# Side-chain changes in a minibinder for a Chloroflexota protein

The target was a gamma-butyrobetaine hydroxylase-like N-terminal domain-containing protein from Chloroflexota. Nothing was measured experimentally; all structures and binding effects were computational predictions.

The target sequence, possibly one domain of the protein: MMTTGIGVNNVTIDGQNIHIEWNDGHKSEWTATSLRISCGCAQCVEEWSRRQLLDPASVPLDLKAEDYLMVGRYAVQFLWSDGHFTGIFPFDVLRDLCKCDVCKAEREDE

The starting design, a 70-residue minibinder: GPSPAEIFEEVAKQALEALKENGSISAAREKFMDFLDENAKELEKYFGDEELEEIIEAWARFFKKILKKS

A model of the two together, with the target as the first chain:
Amino acid sequence: MMTTGIGVNNVTIDGQNIHIEWNDGHKSEWTATSLRISCGCAQCVEEWSRRQLLDPASVPLDLKAEDYLMVGRYAVQFLWSDGHFTGIFPFDVLRDLCKCDVCKAEREDE
Amino acid sequence: GPSPAEIFEEVAKQALEALKENGSISAAREKFMDFLDENAKELEKYFGDEELEEIIEAWARFFKKILKKS
């Protein structure tokens, strides 16, 4: 199997924050609430319309990621403290969600 | 065919149901194994056998935490 080139070296959960170190040395950080709201699974987003089914206001401000697991070299899956766990974040999707200044600048130069 | 994310979303739902109905990590794990067999051709495009076994073991840890909360 051929990897896509985007990989995750490390995932760290620090209270309400999630840190990812990418295989190119880049580092991303989100609040758990931010990633939970961005969940794209069929319970959170309607497949055809892409309308958000999840009410962002229903996500607690003190939400935590209680665990994670690596789905091969493809994705990360989180167990959220609200009991949601069906969301799977492919590595390329997670990288596109990075809000750091470098990633934002790269999107603007497109 | 379904994406790997769609495949594993469905597995998670079915394994959780088995976990809740039986209170058994073994039952949930068996559901994973059945689902992997049903989807073997699609999954082999992305994962080797060793990677799939690692995923199964990681999900066992996940399910232990779910059971402790119930």

The binder rested mainly on its first and third helices. Along helix 1, Pro4, Ala5 and Phe8 covered a patch formed by target Val71, Tyr74 and Ile88, while binder Ala12 and Leu16 met target Phe85. From helix 3, Phe62 lay across the target's strands and Trp59 hydrogen-bonded to target Gln77. Binder Arg61, Lys65 and Lys69 formed salt bridges with an acidic edge, target Glu66 and Asp67. Each trial made substitutions in the best binder so far, the current lead.

Trial 1. The substitutions were p.Phe47Trp and p.Lys69Ala, both in loops. Phe47 had rested against target Val71, Gly72 and Tyr74, and Lys69 had paired with target Glu66. The predicted binding outlook was negative, and the starting design stayed. The variant could not be placed reliably on the target. Crowding by the larger ring or loss of the salt bridge may have contributed.

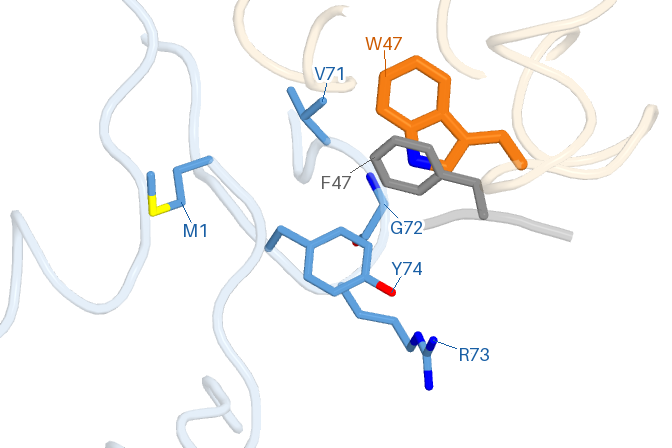
Binder p.Phe47Trp near target Val71, Gly72 and Tyr74, with the old side chain gray, the new one orange and target residues blue. Only one of the repeated predictions is pictured each time, with dashes for its possible hydrogen bonds; the discussion ignores those that don't recur across predictions.

Trial 2. Helix 1 received p.Ala12Val and p.Lys13Gln. Ala12 had contacted target Phe85, while Lys13 had only grazed target Gln43 and Thr86. With both present, the binder's hold was predicted to stay about the same, and neither was kept. Val12 reached target Thr86 as well as Phe85, and binder Gln13 remained peripheral. Modest gains may have been offset by the hydrogen bonds that binder Arg61 and Lys65 lost to the target backbone.

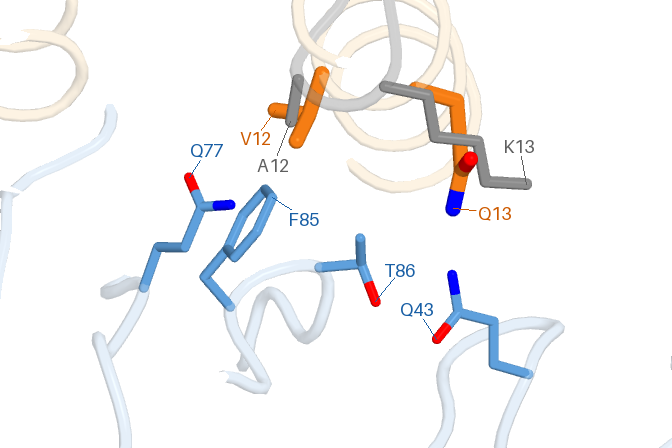
Binder p.Ala12Val and p.Lys13Gln beside target Gln43, Phe85 and Thr86.

Trial 3. Here p.Phe47Tyr accompanied p.Phe62Leu. Phe47 had touched target Val71, Gly72 and Tyr74; Phe62 had spanned target Asp67, Leu69, Gln77, Phe78, Leu79 and Phe85. Within the binding region, this pair was predicted to strongly disfavor binding, and it was dropped. No dependable binding arrangement emerged. Leucine probably could not cover the strands as a flat ring did, although its effect was not isolated.

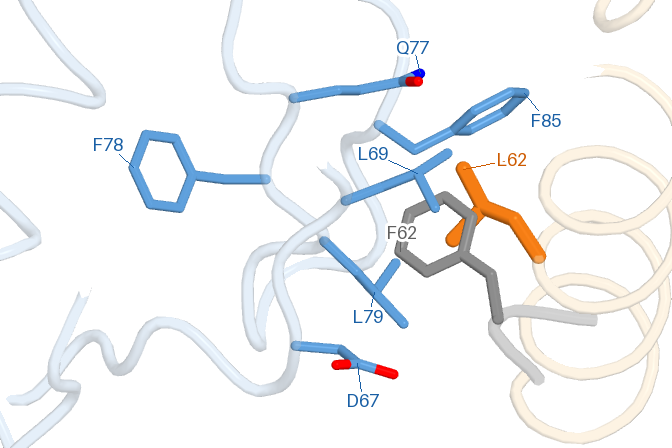
Binder p.Phe62Leu among target Leu69, Gln77, Leu79 and Phe85.

Trial 4. The substitutions were p.Ala5Phe in helix 1 and p.Glu42Ile in helix 2. Ala5 had touched target Tyr74 and Ile88, whereas Glu42 had no consistent partner on the target. On assessment, the variant was predicted to outperform the current lead, and it took over. Phe5 kept alanine's contacts and added target Ala75 and Pro90, while binder Ile42 stayed off the interface. The backbone of binder Tyr46 gained a hydrogen bond to target Tyr74, though some packing elsewhere disappeared. Fuller coverage of the hydrophobic patch was a plausible cause, but neither substitution was tested alone.

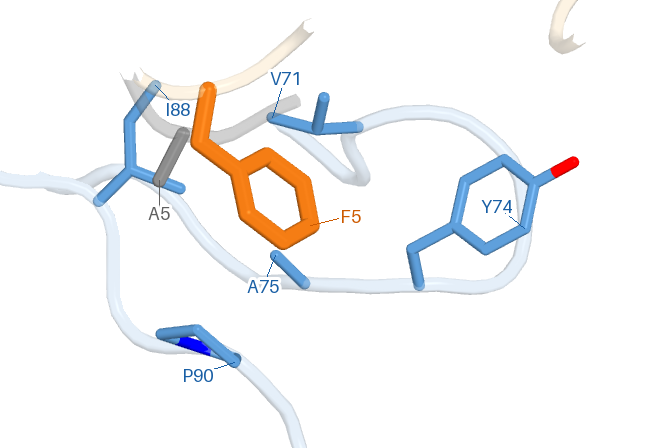
Binder p.Ala5Phe with target Tyr74, Ala75, Ile88 and Pro90.

Trial 5. The single substitution p.Glu9Lys reversed a charge in helix 1, where Glu9 had lain against target Cys41. The computed binding outlook was negative, so glutamate stayed. Lys9 lost that contact and only brushed target Gly40, Thr86 and Ile88. This suggested that the target's loops suited glutamate's length or charge better.

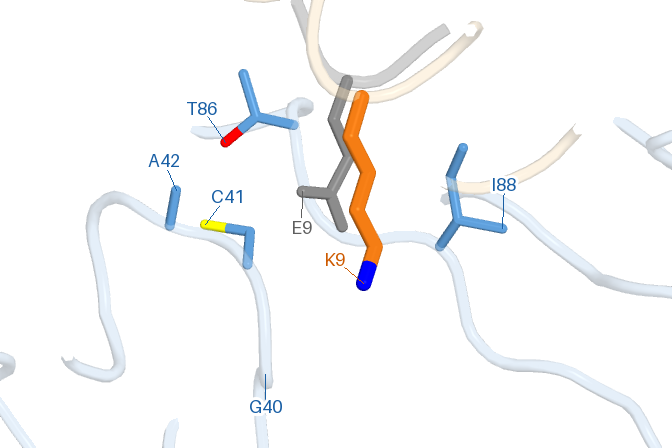
Binder p.Glu9Lys near target Gly40, Cys41, Thr86 and Ile88.

Trial 6. This trial combined p.Leu16Gln with p.Phe47Tyr. Leu16 had leaned on target Phe85, and Phe47 on target Val71, Gly72 and Tyr74. With these in place, the binder's hold was expected to loosen, and the current lead stood. Gln16 still met target Phe85 and added a hydrogen bond to the backbone of target Gly83, while Tyr47 lost target Tyr74. Polar groups must shed water to enter an interface, and the new bond may not have repaid that cost. Either substitution could have been responsible.

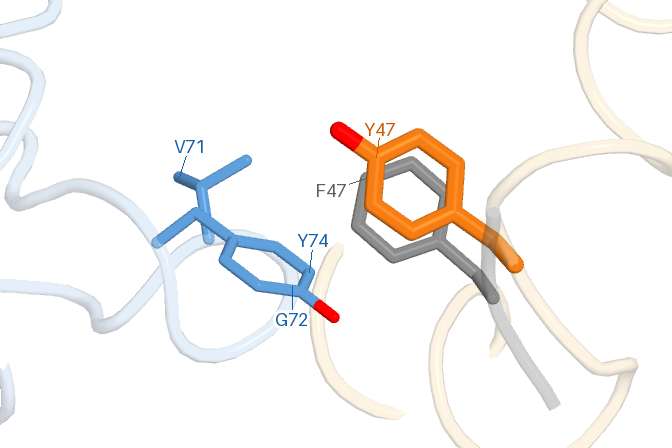
Binder p.Phe47Tyr beside target Val71, Gly72 and Tyr74.

Trial 7. The substitutions p.Ala12Glu and p.Phe63Gln replaced residues in helices 1 and 3 that had both contacted target Phe85. Together they were predicted to disfavor binding severely, and they were discarded. The variant had no trustworthy placement on the target. Putting a charge and an amide beside an aromatic ring probably spoiled a hydrophobic cluster, and losing binder Phe63 may also have unsettled the fold.

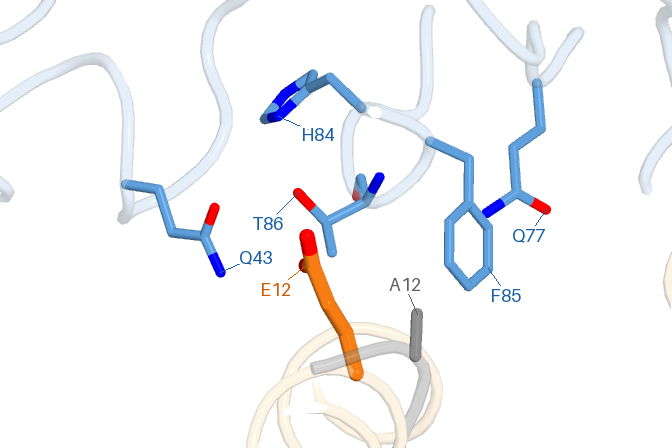
Binder p.Ala12Glu, overlaid on the earlier design's pose, near target His84, Phe85 and Thr86.

Trial 8. Next came p.Phe5Tyr and p.Lys65Asn. Phe5 had covered target Tyr74, Ala75, Ile88 and Pro90. Lys65, in helix 3, had made a salt bridge with target Asp67, bonded to the backbone of target Glu66 and touched target Leu79. The variant was predicted to underperform the current lead and was set aside. Tyr5 lost target Tyr74, and Asn65 retained only target Leu79. Asparagine seemed a poor replacement for a long, charged side chain, though the added hydroxyl may also have mattered.

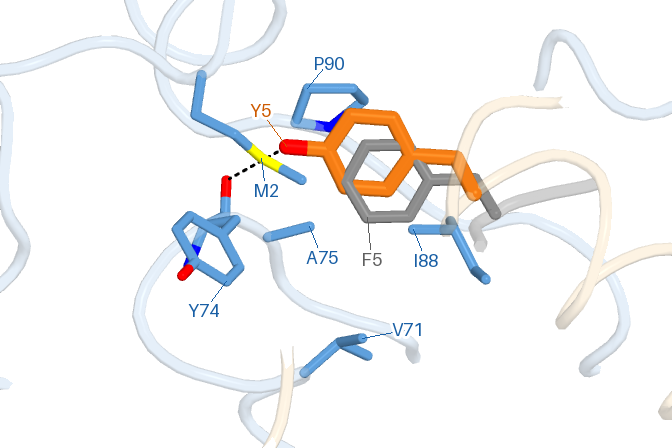
Binder p.Phe5Tyr among target Tyr74, Ala75, Ile88 and Pro90.

Trial 9. The substitution p.Glu6Arg changed a helix 1 residue that had no persistent target contact in the current lead. The predicted binding outlook was positive, and Arg6 was carried forward. It sat near target Arg50, a like-charge pairing that did not explain the gain. Elsewhere, binder Phe5 and Ile55 picked up target Val71, and binder Phe62 picked up target Gln77, while binder Trp59 left target Phe85. The benefit may have come from this resettling, or from removing an acid that had lain near target Glu47 in the starting design.

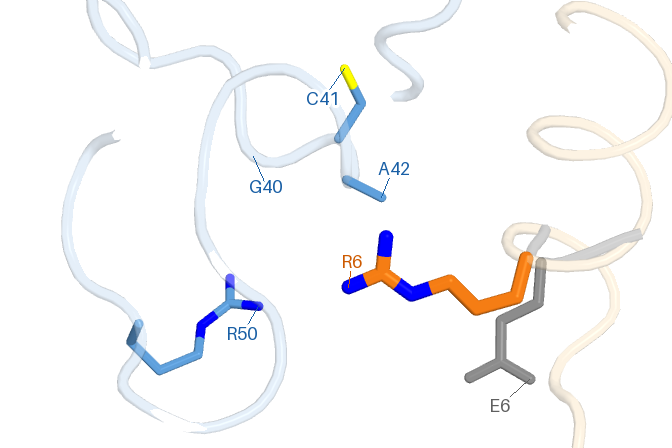
Binder p.Glu6Arg near target Gly40, Cys41, Ala42 and Arg50.

Trial 10. In helix 3, p.Ile66Tyr replaced a side chain lying against target Leu79 and Phe85. With tyrosine there, the hold was predicted to slacken, so isoleucine remained. Tyr66 touched target Gly83 and Phe85 but no longer Leu79, and binder Ile55 lost target Leu69. The compact, branched isoleucine apparently fitted this surface better than a long ring.

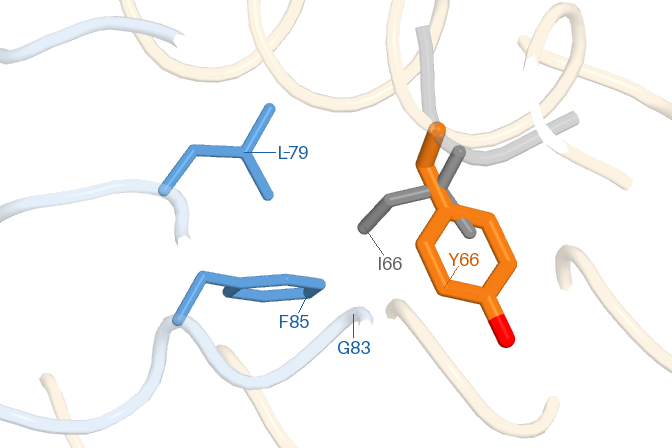
Binder p.Ile66Tyr with target Leu79, Gly83 and Phe85.

Trial 11. The substitutions were p.Tyr46Met and p.Phe62Val. Tyr46, in helix 2, had contacted target Met2 and Tyr74, while Phe62 had covered target Asp67 to Leu69, Gln77 to Leu79, and Phe85. These interface changes were computed to disfavor binding and were not retained. Met46 kept its packing and backbone hydrogen bond with target Tyr74 but lost target Met2. Val62 reached only target Asp67, Leu79 and Phe85. As in trial 3, a smaller residue at binder position 62 was a likely liability, again without being isolated.

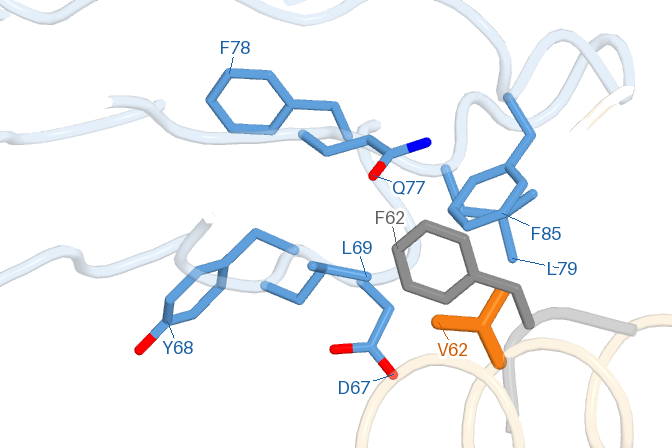
Binder p.Phe62Val with target Asp67, Leu69, Gln77, Leu79 and Phe85.

Trial 12. This trial paired p.Ala12Gly with p.Arg61Lys. Ala12 had met target Phe85; Arg61 had formed a salt bridge with target Asp67 and a hydrogen bond to the backbone of target Tyr68. In the predictions, the variant fell short of the current lead, which stayed. Gly12 scarcely reached target Phe85, and Lys61 made no lasting target contact. Positive charge alone seemed unable to replace arginine's reach and hydrogen bonding, and glycine may also have weakened helix 1.

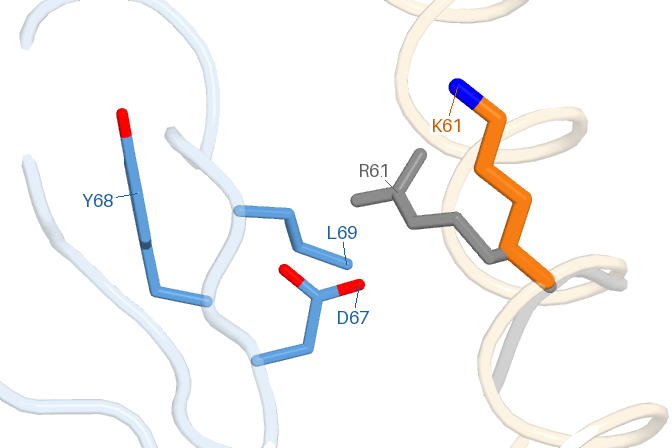
Binder p.Arg61Lys beside target Asp67, Tyr68 and Leu69.

Trial 13. The substitution p.Leu67Lys altered a helix 3 residue with no regular target contact. The modelled binding outlook was negative, and leucine was kept. Lys67 did not engage the target either, although binder Tyr46 lost its packing against target Tyr74. Direct contacts offered no explanation; the leucine may have helped hold the binder's helices together.

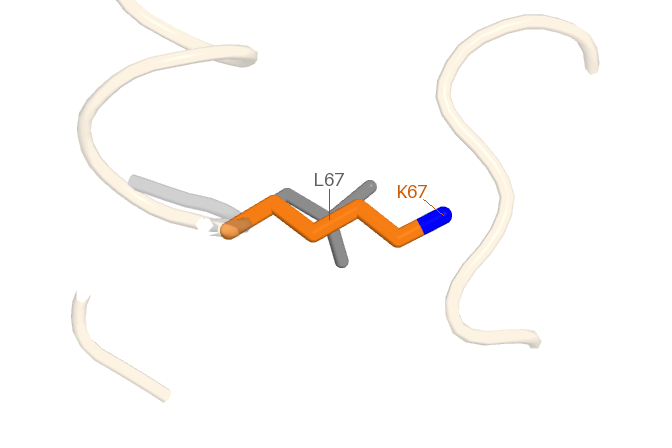
Binder p.Leu67Lys, with no target residue near enough to be drawn.

Trial 14. The substitutions were p.Leu16Trp in helix 1 and p.Phe32Ala in helix 2. Leu16 had touched target Phe85, while Phe32 had no stable target contact. With both present, the binder's hold was predicted to tighten greatly, and this became the current lead. Trp16 lay against target Phe85, binder Ala32 stayed off the interface, and binder Phe47 gained target Met2. The broad indole may have covered the target's ring more fully, perhaps using room freed within the binder by alanine. The contacts alone did not account for so large a gain or divide the credit.

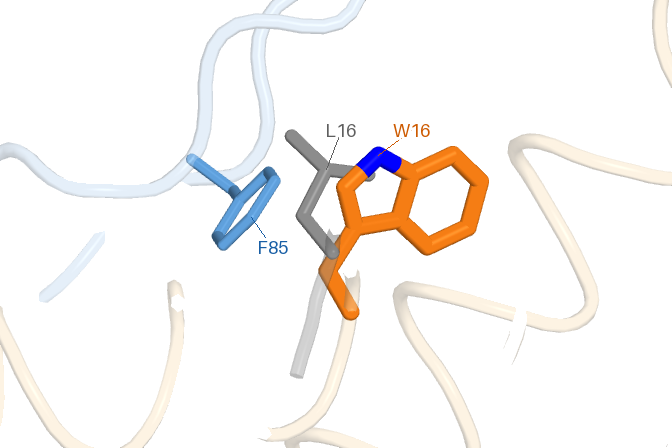
Binder p.Leu16Trp beside target Phe85.

Trial 15. Here p.Glu9Leu came with p.Lys69Glu. Glu9 had by now nestled against target Cys41, Ala42 and Thr86, hydrogen-bonding to the Ala42 backbone. Lys69 had paired with target Glu66 and bonded to the backbone of target Ser81. At the interface, the combination was predicted to weigh heavily against binding, and it was dropped. The variant's position on the target was uncertain. Leucine's side chain cannot hydrogen-bond, and binder Glu69 would have faced another acid, so both may have hurt.

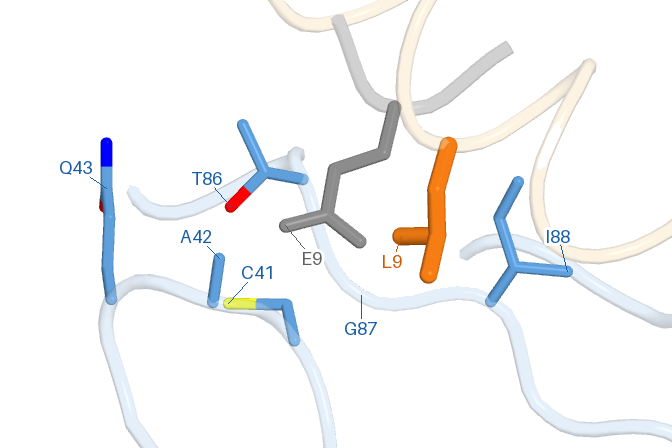
Binder p.Glu9Leu near target Cys41, Ala42 and Thr86.

Trial 16. The substitution p.Glu9Lys was combined with p.Tyr46Phe. Glu9 had engaged target Cys41, Ala42 and Thr86, and Tyr46 had met target Met2 and Tyr74. The variant was predicted to underperform the current lead by a wide margin and was not kept. Phe46 preserved tyrosine's contacts, whereas Lys9 lost the hydrogen bond to target Ala42 and only skimmed target Gly40, Cys41 and Ile88. Together with trial 5, this pointed to lysine as the likelier cause.

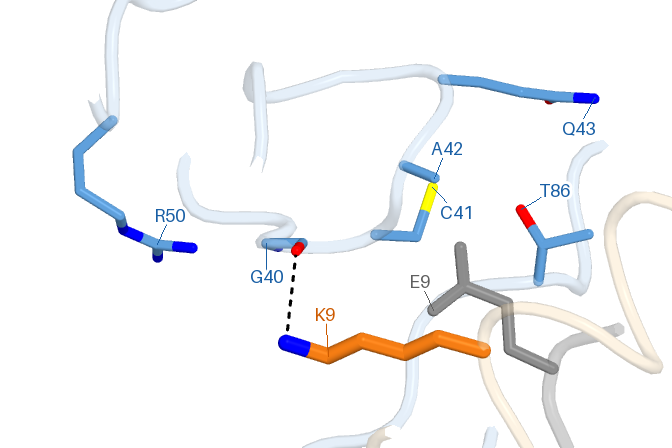
Binder p.Glu9Lys with target Gly40, Cys41, Ala42 and Arg50.

The best design overall came from trial 14 and was predicted to bind far better than the start. It carried p.Ala5Phe, p.Glu6Arg, p.Leu16Trp, p.Phe32Ala and p.Glu42Ile.

Its sequence: GPSPFRIFEEVAKQAWEALKENGSISAAREKAMDFLDENAKILEKYFGDEELEEIIEAWARFFKKILKKS

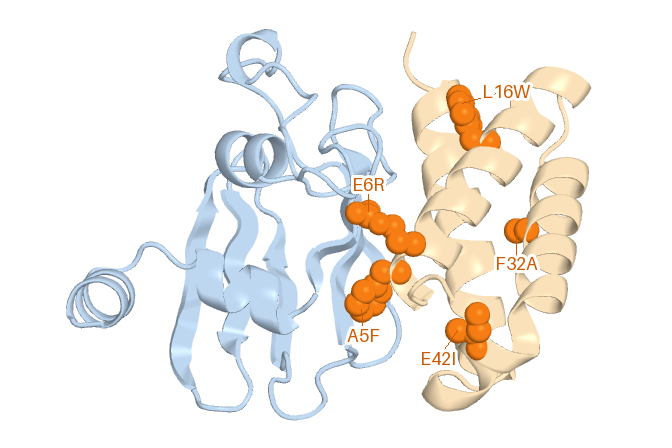
The final complex, with the target pale blue, the binder pale orange and side chains that differ from the start as orange spheres.

Against this target, the predictions favored broad hydrophobic coverage bordered by specific polar contacts. The preferred designs had phenylalanine at binder positions 5 and 47 around target Val71 and Tyr74, and at position 62 across the strands. They surrounded target Phe85 with a small nonpolar residue at binder position 12, tryptophan at 16, phenylalanine at 63 and isoleucine at 66. Binder Phe5 arrived with Ile42, and Trp16 with Ala32, so those gains belonged to the pairs.

At the borders, the predictions favored binder Glu9 and Arg6, which in the final design hydrogen-bonded to the backbones of target Ala42 and Gly40, respectively. They also favored binder Arg61, Lys65 and Lys69 facing target Glu66 and Asp67. The clearest things to avoid in the binder were lysine at 9 or 67 and tyrosine at 66. Paired substitutions argued, less directly, against shrinking position 62, replacing Phe47, adding a hydroxyl at 5, placing glycine or glutamate at 12, or putting glutamine at 16 or 63.